Q: How does the starting design sit? It is a 64-residue minibinder against the PTS IIA-like nitrogen-regulatory protein PtsN from Microvirga.

Target: MMASLVTPEHVISRLSARDVWRVVNELTRIAADSAALDHELVRDAVLERGKTSCFGLGRGVAIPHAAILGLEQAAGVFARLRPAQDFGAADNIPADLVFLLLSPGGDDPTHLRAMACVARCLRDHEVAARLRSAKDAEAIHIMLTSDTWRELGEKPETGHSATPHSCGLTIGSM

Starting binder: QNALYFSLKELEKFARWIVENYGDPENLARAYEEVRDALFFMTAAEREVFLSFFYRFLDEHRNR

Modelled complex:
């Protein structure tokens, strides 16, 4: 469920950090505090995952991620960076939009499905433009919890739709 | 290893879910999009396992 991934406290409309480590440190602090988890363990798990996974999605977007033992439900933290930071995207464009995603691990594929939907949404040029132009954290949070955001995560890449707002990430096939 | 990985069961269940929902020919474009976006989050080893499940289940689905 993309709308349940991010609370208002999990949105940073402007984060100034001088490197990727500091970005990950701040985002994991927010997530760990909310989940009552050890911040340093969560941070180190994300940094360790980054050694074997690429966090850069491209076009100025990064999605740091890890599966975290002890997390009860998937969690997200969003930030706009100033300045942008190099998360290793194949297009070599540093990221100014960062969406930290944590999953609880285990045998339930629901969390990986939700993560894939986030990646699909952040690949969308209009979504990225709206996130970049949003006035403040409240505007960003409204977008990240909107029916439009959920619909983009579920839809094929045709781009055409006259359909009204739809259900959540579990695909309209439910 | 010290890093936490997606479990074999999680990868298997997700691959099966994709095929069950999008395995028919008219839906394969969506199936491949789900695969592509999920692969972003996986290590090379996880990708290999996941794709092995996905193609096996897809073959089974198409031969029913």
């Amino acid at each position: 469920m993309m709308a349940s991934l991010v609370t208002p406290e999990h949105v940073i409309s402007r984060l100034s950090a001088r490197d990727v480590w500091r970005v990950v440190n701040e985002l994991t602090r927010i997530a760990a505090d909310s989940a009552a988890l050890d911040h340093e363990l969560v941070r180190d798990a994300v940094l360790e995952r980054g050694k074997t996974s690429c966090f850069g999605l491209g076009r100025g977007v990064a999605i740091p991620h890890a599966a975290i033992l002890g997390l009860e439900q998937a969690a997200g933290v969003f930030a706009r960076l100033r300045p942008a930071q190099d998360f290793g995207a194949a297009d070599n464009i540093p990221a100014d939009l960062v969406f930290l995603l944590l999953s609880p691990g285990g045998d339930d594929p629901t969390h990986l499905r939700a993560m894939a939907c986030v990646a699909r949404c952040l690949r969308d040029h209009e979504v990225a433009a709206r996130l970049r132009s949003a006035k403040d954290a409240e505007a960003i949070h409204i977008m990240l919890t909107s029916d439009t955001w959920r619909e983009l995560g579920e839809k094929p890449e045709t781009g055409h739709s006259a359909t009204p707002h739809s259900c959540g990430l579990t695909i309209g096939s439910m | 290893q010290n890093a936490l990985y997606f479990s074999l069961k999680e990868l298997e269940k997700f691959a099966r879910w994709i095929v069950e929902n999008y395995g028919d020919p008219e839906n394969l474009a969506r199936a491949y999009e789900e695969v592509r976006d999920a692969l972003f989050f996986m290590t090379a080893a996880e990708r290999e396992v996941f794709l092995s499940f996905f193609y096996r289940f897809l073959d089974e689905h198409r031969n029913r």

A: The binder's opening loop lies along target residues Ala67 to Leu69, and its first helix covers Asp107 to Arg113. Its second helix sets Phe40 and Phe41 into a largely hydrophobic patch around target Ile63 and His65. Binder Asp37 and Glu46 pair with target Arg123 and Arg49, respectively. Every structure and binding effect here comes from computation, not experiment.

Q: The first step is A38I+F40L. Binder Ala38 grazes target Leu112 and Ala116, while Phe40 rests on Phe55, Gly56, Leu57, Ile63 and His65. How would engagement change?

A: It is predicted to weaken greatly. Ile38 meets target Leu112, but Leu40 touches only Leu57 and Arg123, and the binder shifts, breaking Asp37's salt bridge. Losing the broad ring is a plausible cause, though the edits aren't separated.

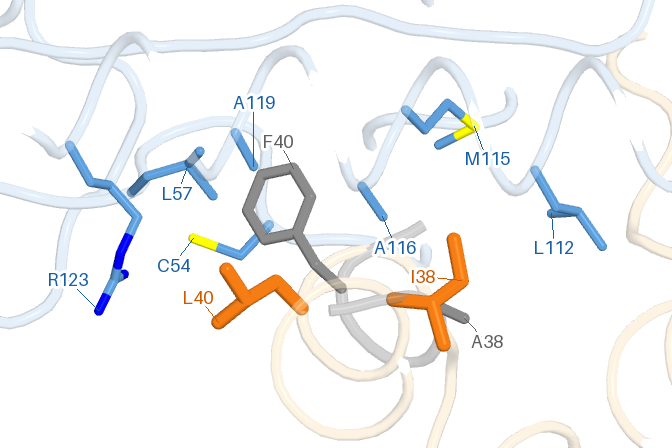
A38I+F40L near target Leu57, Leu112 and Arg123, with old side chains gray, new ones orange and target residues blue. Each close-up shows one of several predicted models, with close polar atoms joined by dashes; the text counts only contacts that most of the models share.

Q: In K13R+F14M, binder Lys13 hydrogen-bonds to target Asp107's backbone and touches Pro109; Phe14 contacts Leu112 and Arg113. Does the binder become less sticky?

A: No, stickier in the prediction, so this becomes the template, the design that further edits build on. In a shifted pose, Arg13 keeps target Pro109, and Met14 spans Pro109, Leu112 and Arg113. Flexible methionine may fit better, but either edit could be responsible.

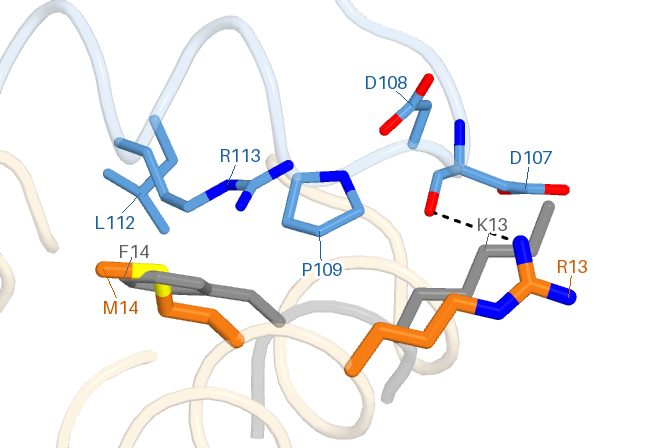
K13R+F14M beside target Asp107, Pro109, Leu112 and Arg113.

Q: Binder Leu4 touches target Ala67, and Ala44 skims Thr52. How does L4F+A44P change binding?

A: It erodes predicted binding. Neither new residue holds a steady contact, and the binder moves, losing Glu46's salt bridge. The ring may fit poorly, or proline may disturb the start of the third helix.

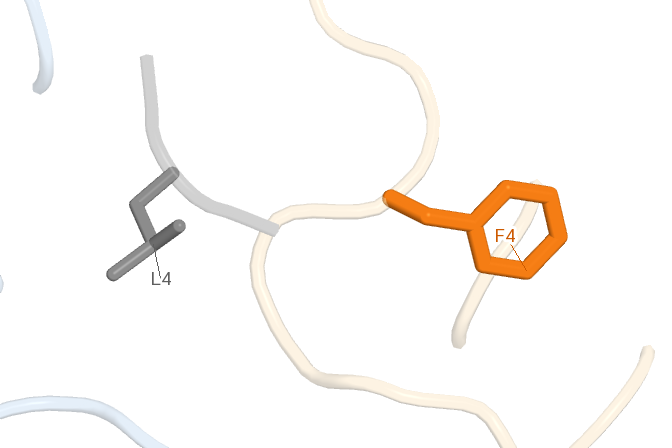
L4F, with the old binder laid onto the new pose and no target residue close enough to draw.

Q: Binder Arg30 touches target Pro156 and Arg36 touches Arg123, both near the like charge of Arg120. How does R30F+R36I fare against the template?

A: Far worse, with no reliable placement predicted. Relieving repulsion is apparently not enough; these bulky hydrophobic replacements may suit the charged surface poorly.

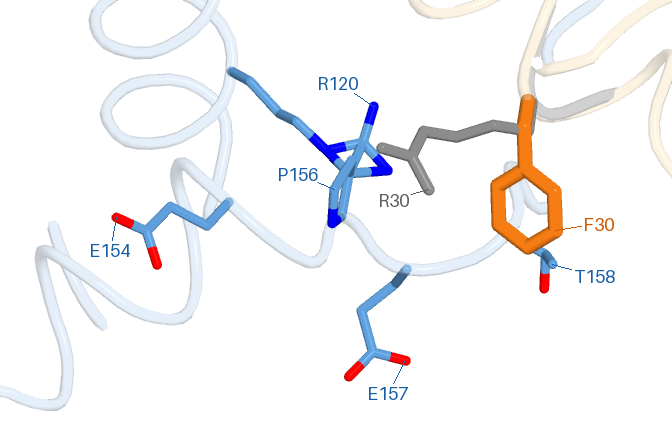
R30F overlaid on the earlier pose, near target Arg120 and Pro156.

Q: Binder Tyr32 has no steady target contact. Is Y32F harmful or helpful?

A: Neither, by the prediction, and the template stays. The pose shifts, but Phe32 also lacks a steady partner, suggesting the hydroxyl matters little here.

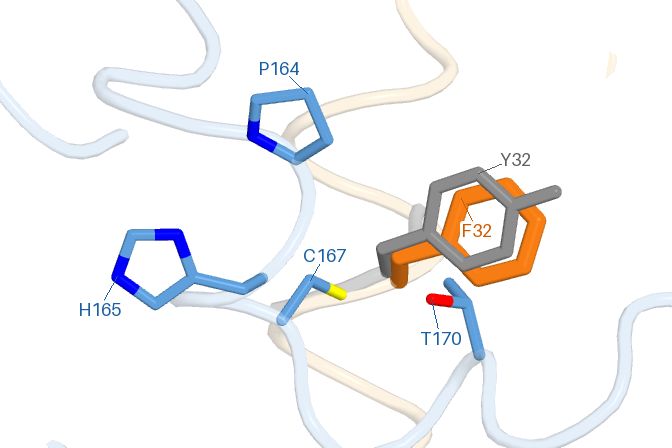
Y32F near target Pro164 and His165.

Q: Binder Glu46 forms a salt bridge with target Arg49. True or false: E46S would cost binding.

A: True, the predicted loss is large, and no dependable pose emerges. Serine is short and uncharged, so the missing salt bridge is the likely reason.

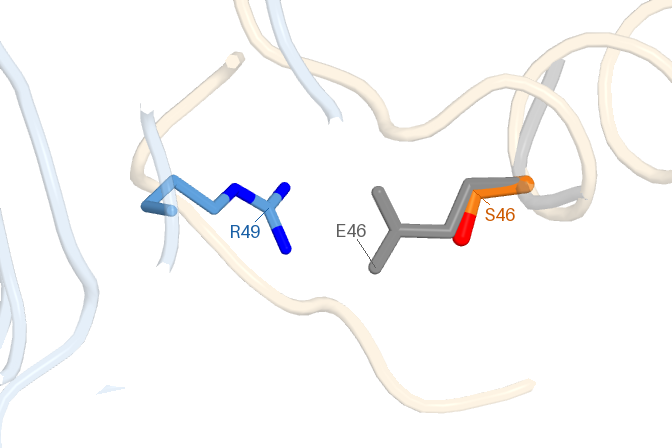
E46S overlaid on the earlier pose, beside target Arg49.

Q: Binder Glu34 holds no steady target contact. What would E34Q do to engagement?

A: Modelled engagement weakens sharply, leaving the placement uncertain. Direct contacts don't explain it, though the negative charge may help offset nearby target Arg120.

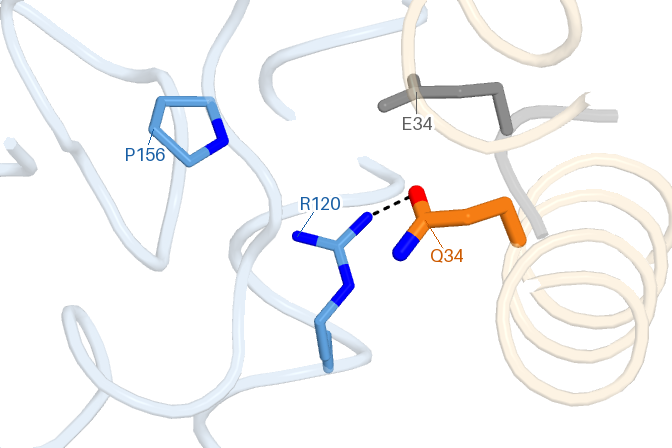
E34Q near target Arg120 and Pro156.

Q: Binder Thr43, in a loop, rests on target Thr52. Does T43D make the binder less sticky?

A: No, it is predicted to be stickier, and the edit joins the template. Asp43 keeps the Thr52 contact, and its charge probably complements nearby target Arg49.

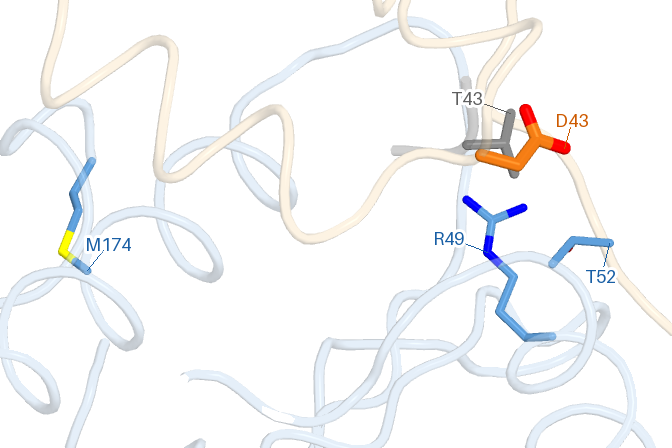
T43D beside target Arg49 and Thr52.

Q: Binder Glu10 lies against target Asp107, Asp108 and Pro109. What does E10K do to binding?

A: It erodes computed binding, despite the seemingly attractive charges. Lys10 touches the same residues, but the pose shifts and binder Leu4 leaves target Ala67, Ile68 and Leu69. Charge matching alone seems a poor guide here.

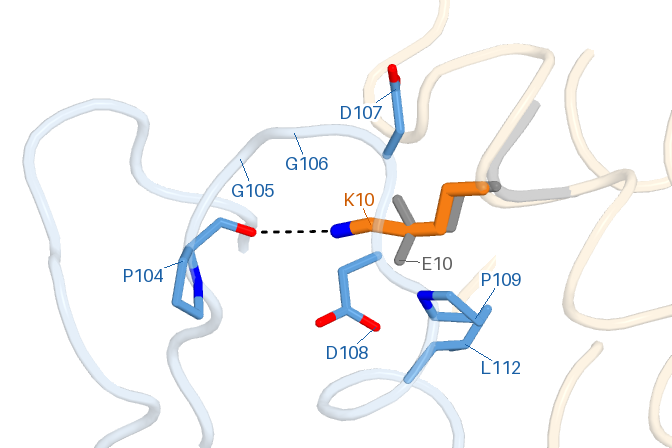
E10K beside target Asp107, Asp108 and Pro109.

Q: Binder Met14 covers target Pro109, Leu112 and Arg113; Tyr22 has no steady partner. How does M14L+Y22H compare with the template?

A: It is predicted to fare far worse. Leu14 retains only target Leu112, His22 gains nothing, and binder Leu4 loses its grip as the pose moves. Branched leucine may fit poorly, although His22 could share the blame.

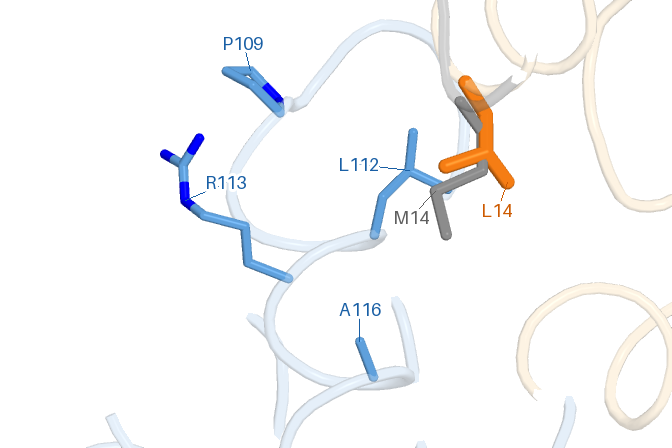
M14L near target Pro109, Leu112 and Arg113.

Q: Binder Arg13 bonds to target Asp107's backbone and touches Pro109. Phe41 sits among Ile63, His65, Leu101, Met115 and Ala119. Is R13F+F41R harmful or helpful?

A: Very harmful, the prediction suggests, with no trustworthy pose. Putting a charge in that hydrophobic pocket is probably costly, and phenylalanine's side chain cannot supply Arg13's hydrogen bond.

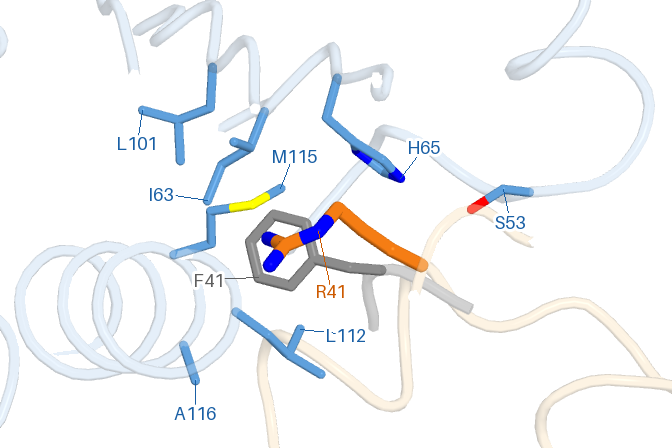
F41R overlaid on the earlier pose, among target Ile63, His65, Leu101 and Met115.

Q: Binder Glu10 touches target Asp107 through Pro109, and Met14 touches Pro109, Leu112 and Arg113. True or false: E10M+M14F would cost binding.

A: False; predicted binding stays about level, and the template is unchanged. Met10 trades target Asp108 for Leu112, while Phe14 keeps methionine's partners. Both seem tolerated, though opposing effects could cancel.

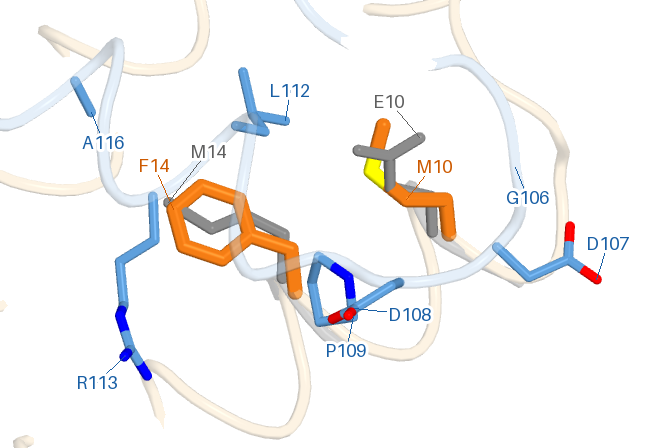
E10M+M14F beside target Asp107, Pro109, Leu112 and Arg113.

Q: Binder Ala3 touches target Glu48. How would A3H alter engagement?

A: Computed engagement is essentially unchanged, so the edit isn't kept. His3 touches target Ala45 instead, apparently an even trade at the interface's edge.

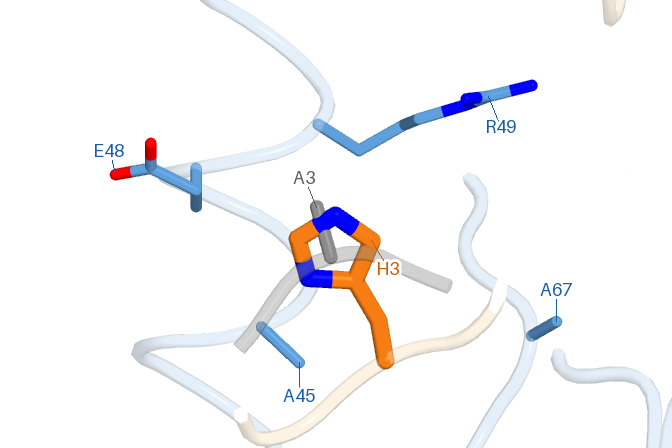
A3H near target Ala45 and Glu48.

Q: Binder Glu10 still lies on target Asp107, Asp108 and Pro109, and Arg30 presses against Arg120. Is E10L+R30A less sticky?

A: No, it is modelled as stickier and becomes the template. Leu10 keeps those contacts and adds target Leu112. Binder Ala30, Tyr22, Glu33 and Glu34 all meet target Pro156. Added hydrophobic packing and the removal of two like-charge pairings may contribute, but neither edit is isolated.

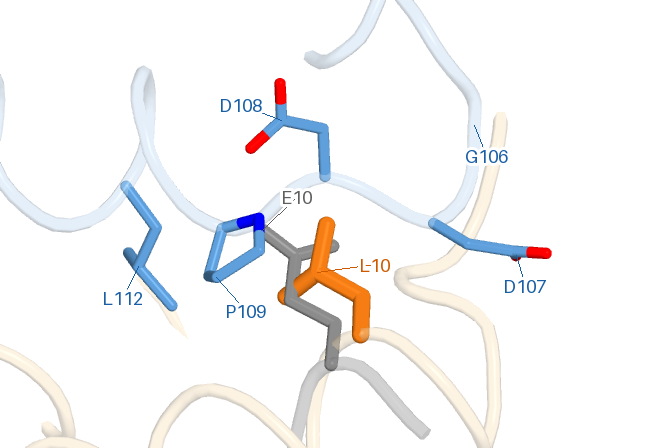
E10L beside target Asp107, Asp108, Pro109 and Leu112.

Q: Binder Met14 lies across target Pro109, Leu112 and Arg113. How does M14I affect binding?

A: Predicted binding erodes badly. Ile14 keeps those partners, yet the binder shifts and Ser7 loses its hydrogen bond to target Gly106's backbone. As with leucine, an aliphatic branch may fit less well than methionine's chain or phenylalanine's flat ring.

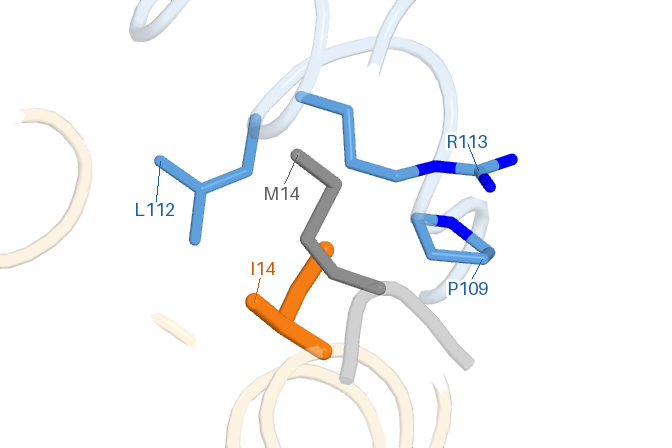
M14I beside target Pro109, Leu112 and Arg113.

Q: Binder Ala30 sits against target Pro156. How does A30Y fare?

A: Worse than the template, as computed. Tyr30 meets target His160 instead, and the shifted binder loses opening-loop contacts at Ala3, Leu4 and Ser7. A small side chain probably allows a closer approach.

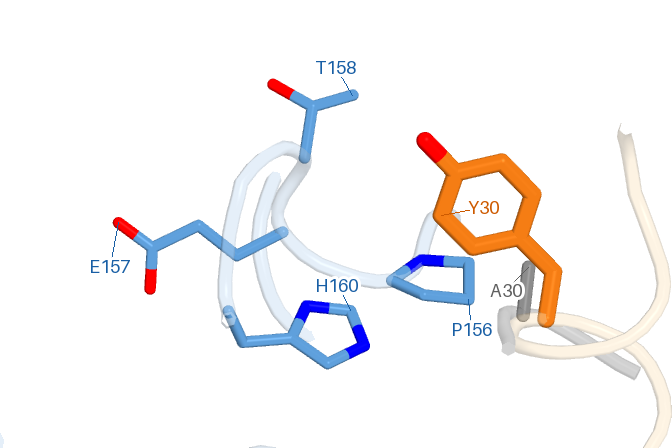
A30Y near target Pro156 and His160.

Q: In the template, binder Glu34 pairs with target Arg120 and touches Pro156; Asp43 pairs with Arg49 and touches Thr52. Is E34P+D43G harmful or helpful?

A: Strongly harmful, in the prediction. The pose moves, Pro34 meets target Leu152, and Gly43 only brushes its old partners. Losing both salt bridges probably hurts, and proline may also distort the second helix.

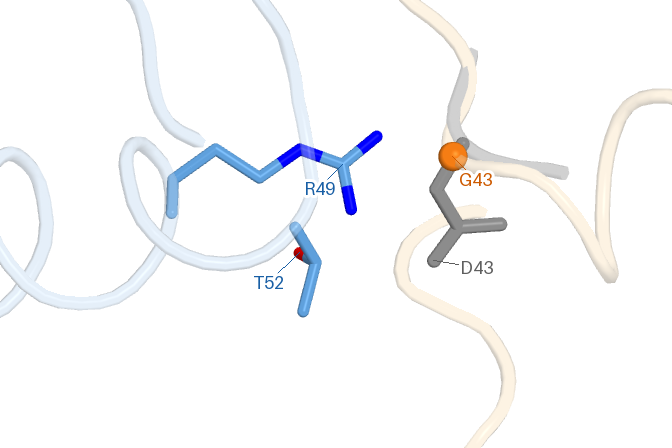
D43G near target Arg49 and Thr52.

Q: Which design comes out best?

A: The one carrying E10L+K13R+F14M+R30A+T43D. It is predicted to bind far better than the start, with a confidently modelled interface.

Final binder: QNALYFSLKLLERMARWIVENYGDPENLAAAYEEVRDALFFMDAAEREVFLSFFYRFLDEHRNR

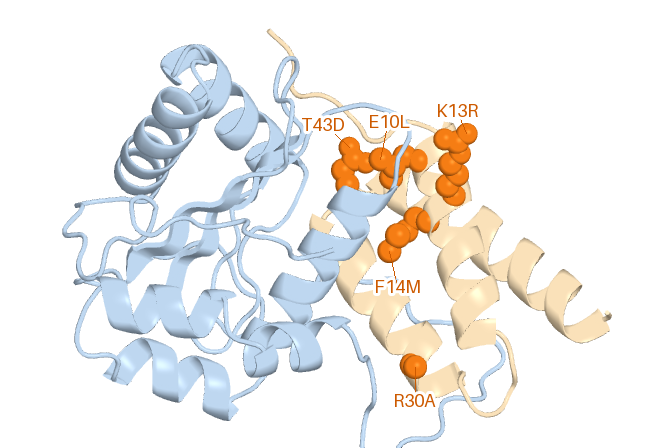
The final complex, target pale blue and binder pale orange, with side chains that differ from the start as orange spheres.

Q: What does this target want from a binder?

A: The predictions favor aromatic rings at binder positions 40 and 41, filling the patch around target Ile63 and His65, though neither was changed alone. They favor acids facing the target's arginines: Asp43 and Glu46 at Arg49, and Glu33, Glu34 and Asp37 around Arg120 and Arg123.

Along target Asp107 to Arg113, the best design uses binder Leu10 and Met14 for packing and Ser7 and Arg13 for hydrogen bonds. Leu4 holds the opening loop against target Ala67 to Leu69, and a small residue at binder position 30 suits target Pro156.

The predictions argue against removing the acids at binder positions 34 and 46, and against lysine at 10, isoleucine at 14 or an aromatic ring at 30. On paired edits alone, they also discourage leucine at 14, a charge at 41 and prolines in the helices.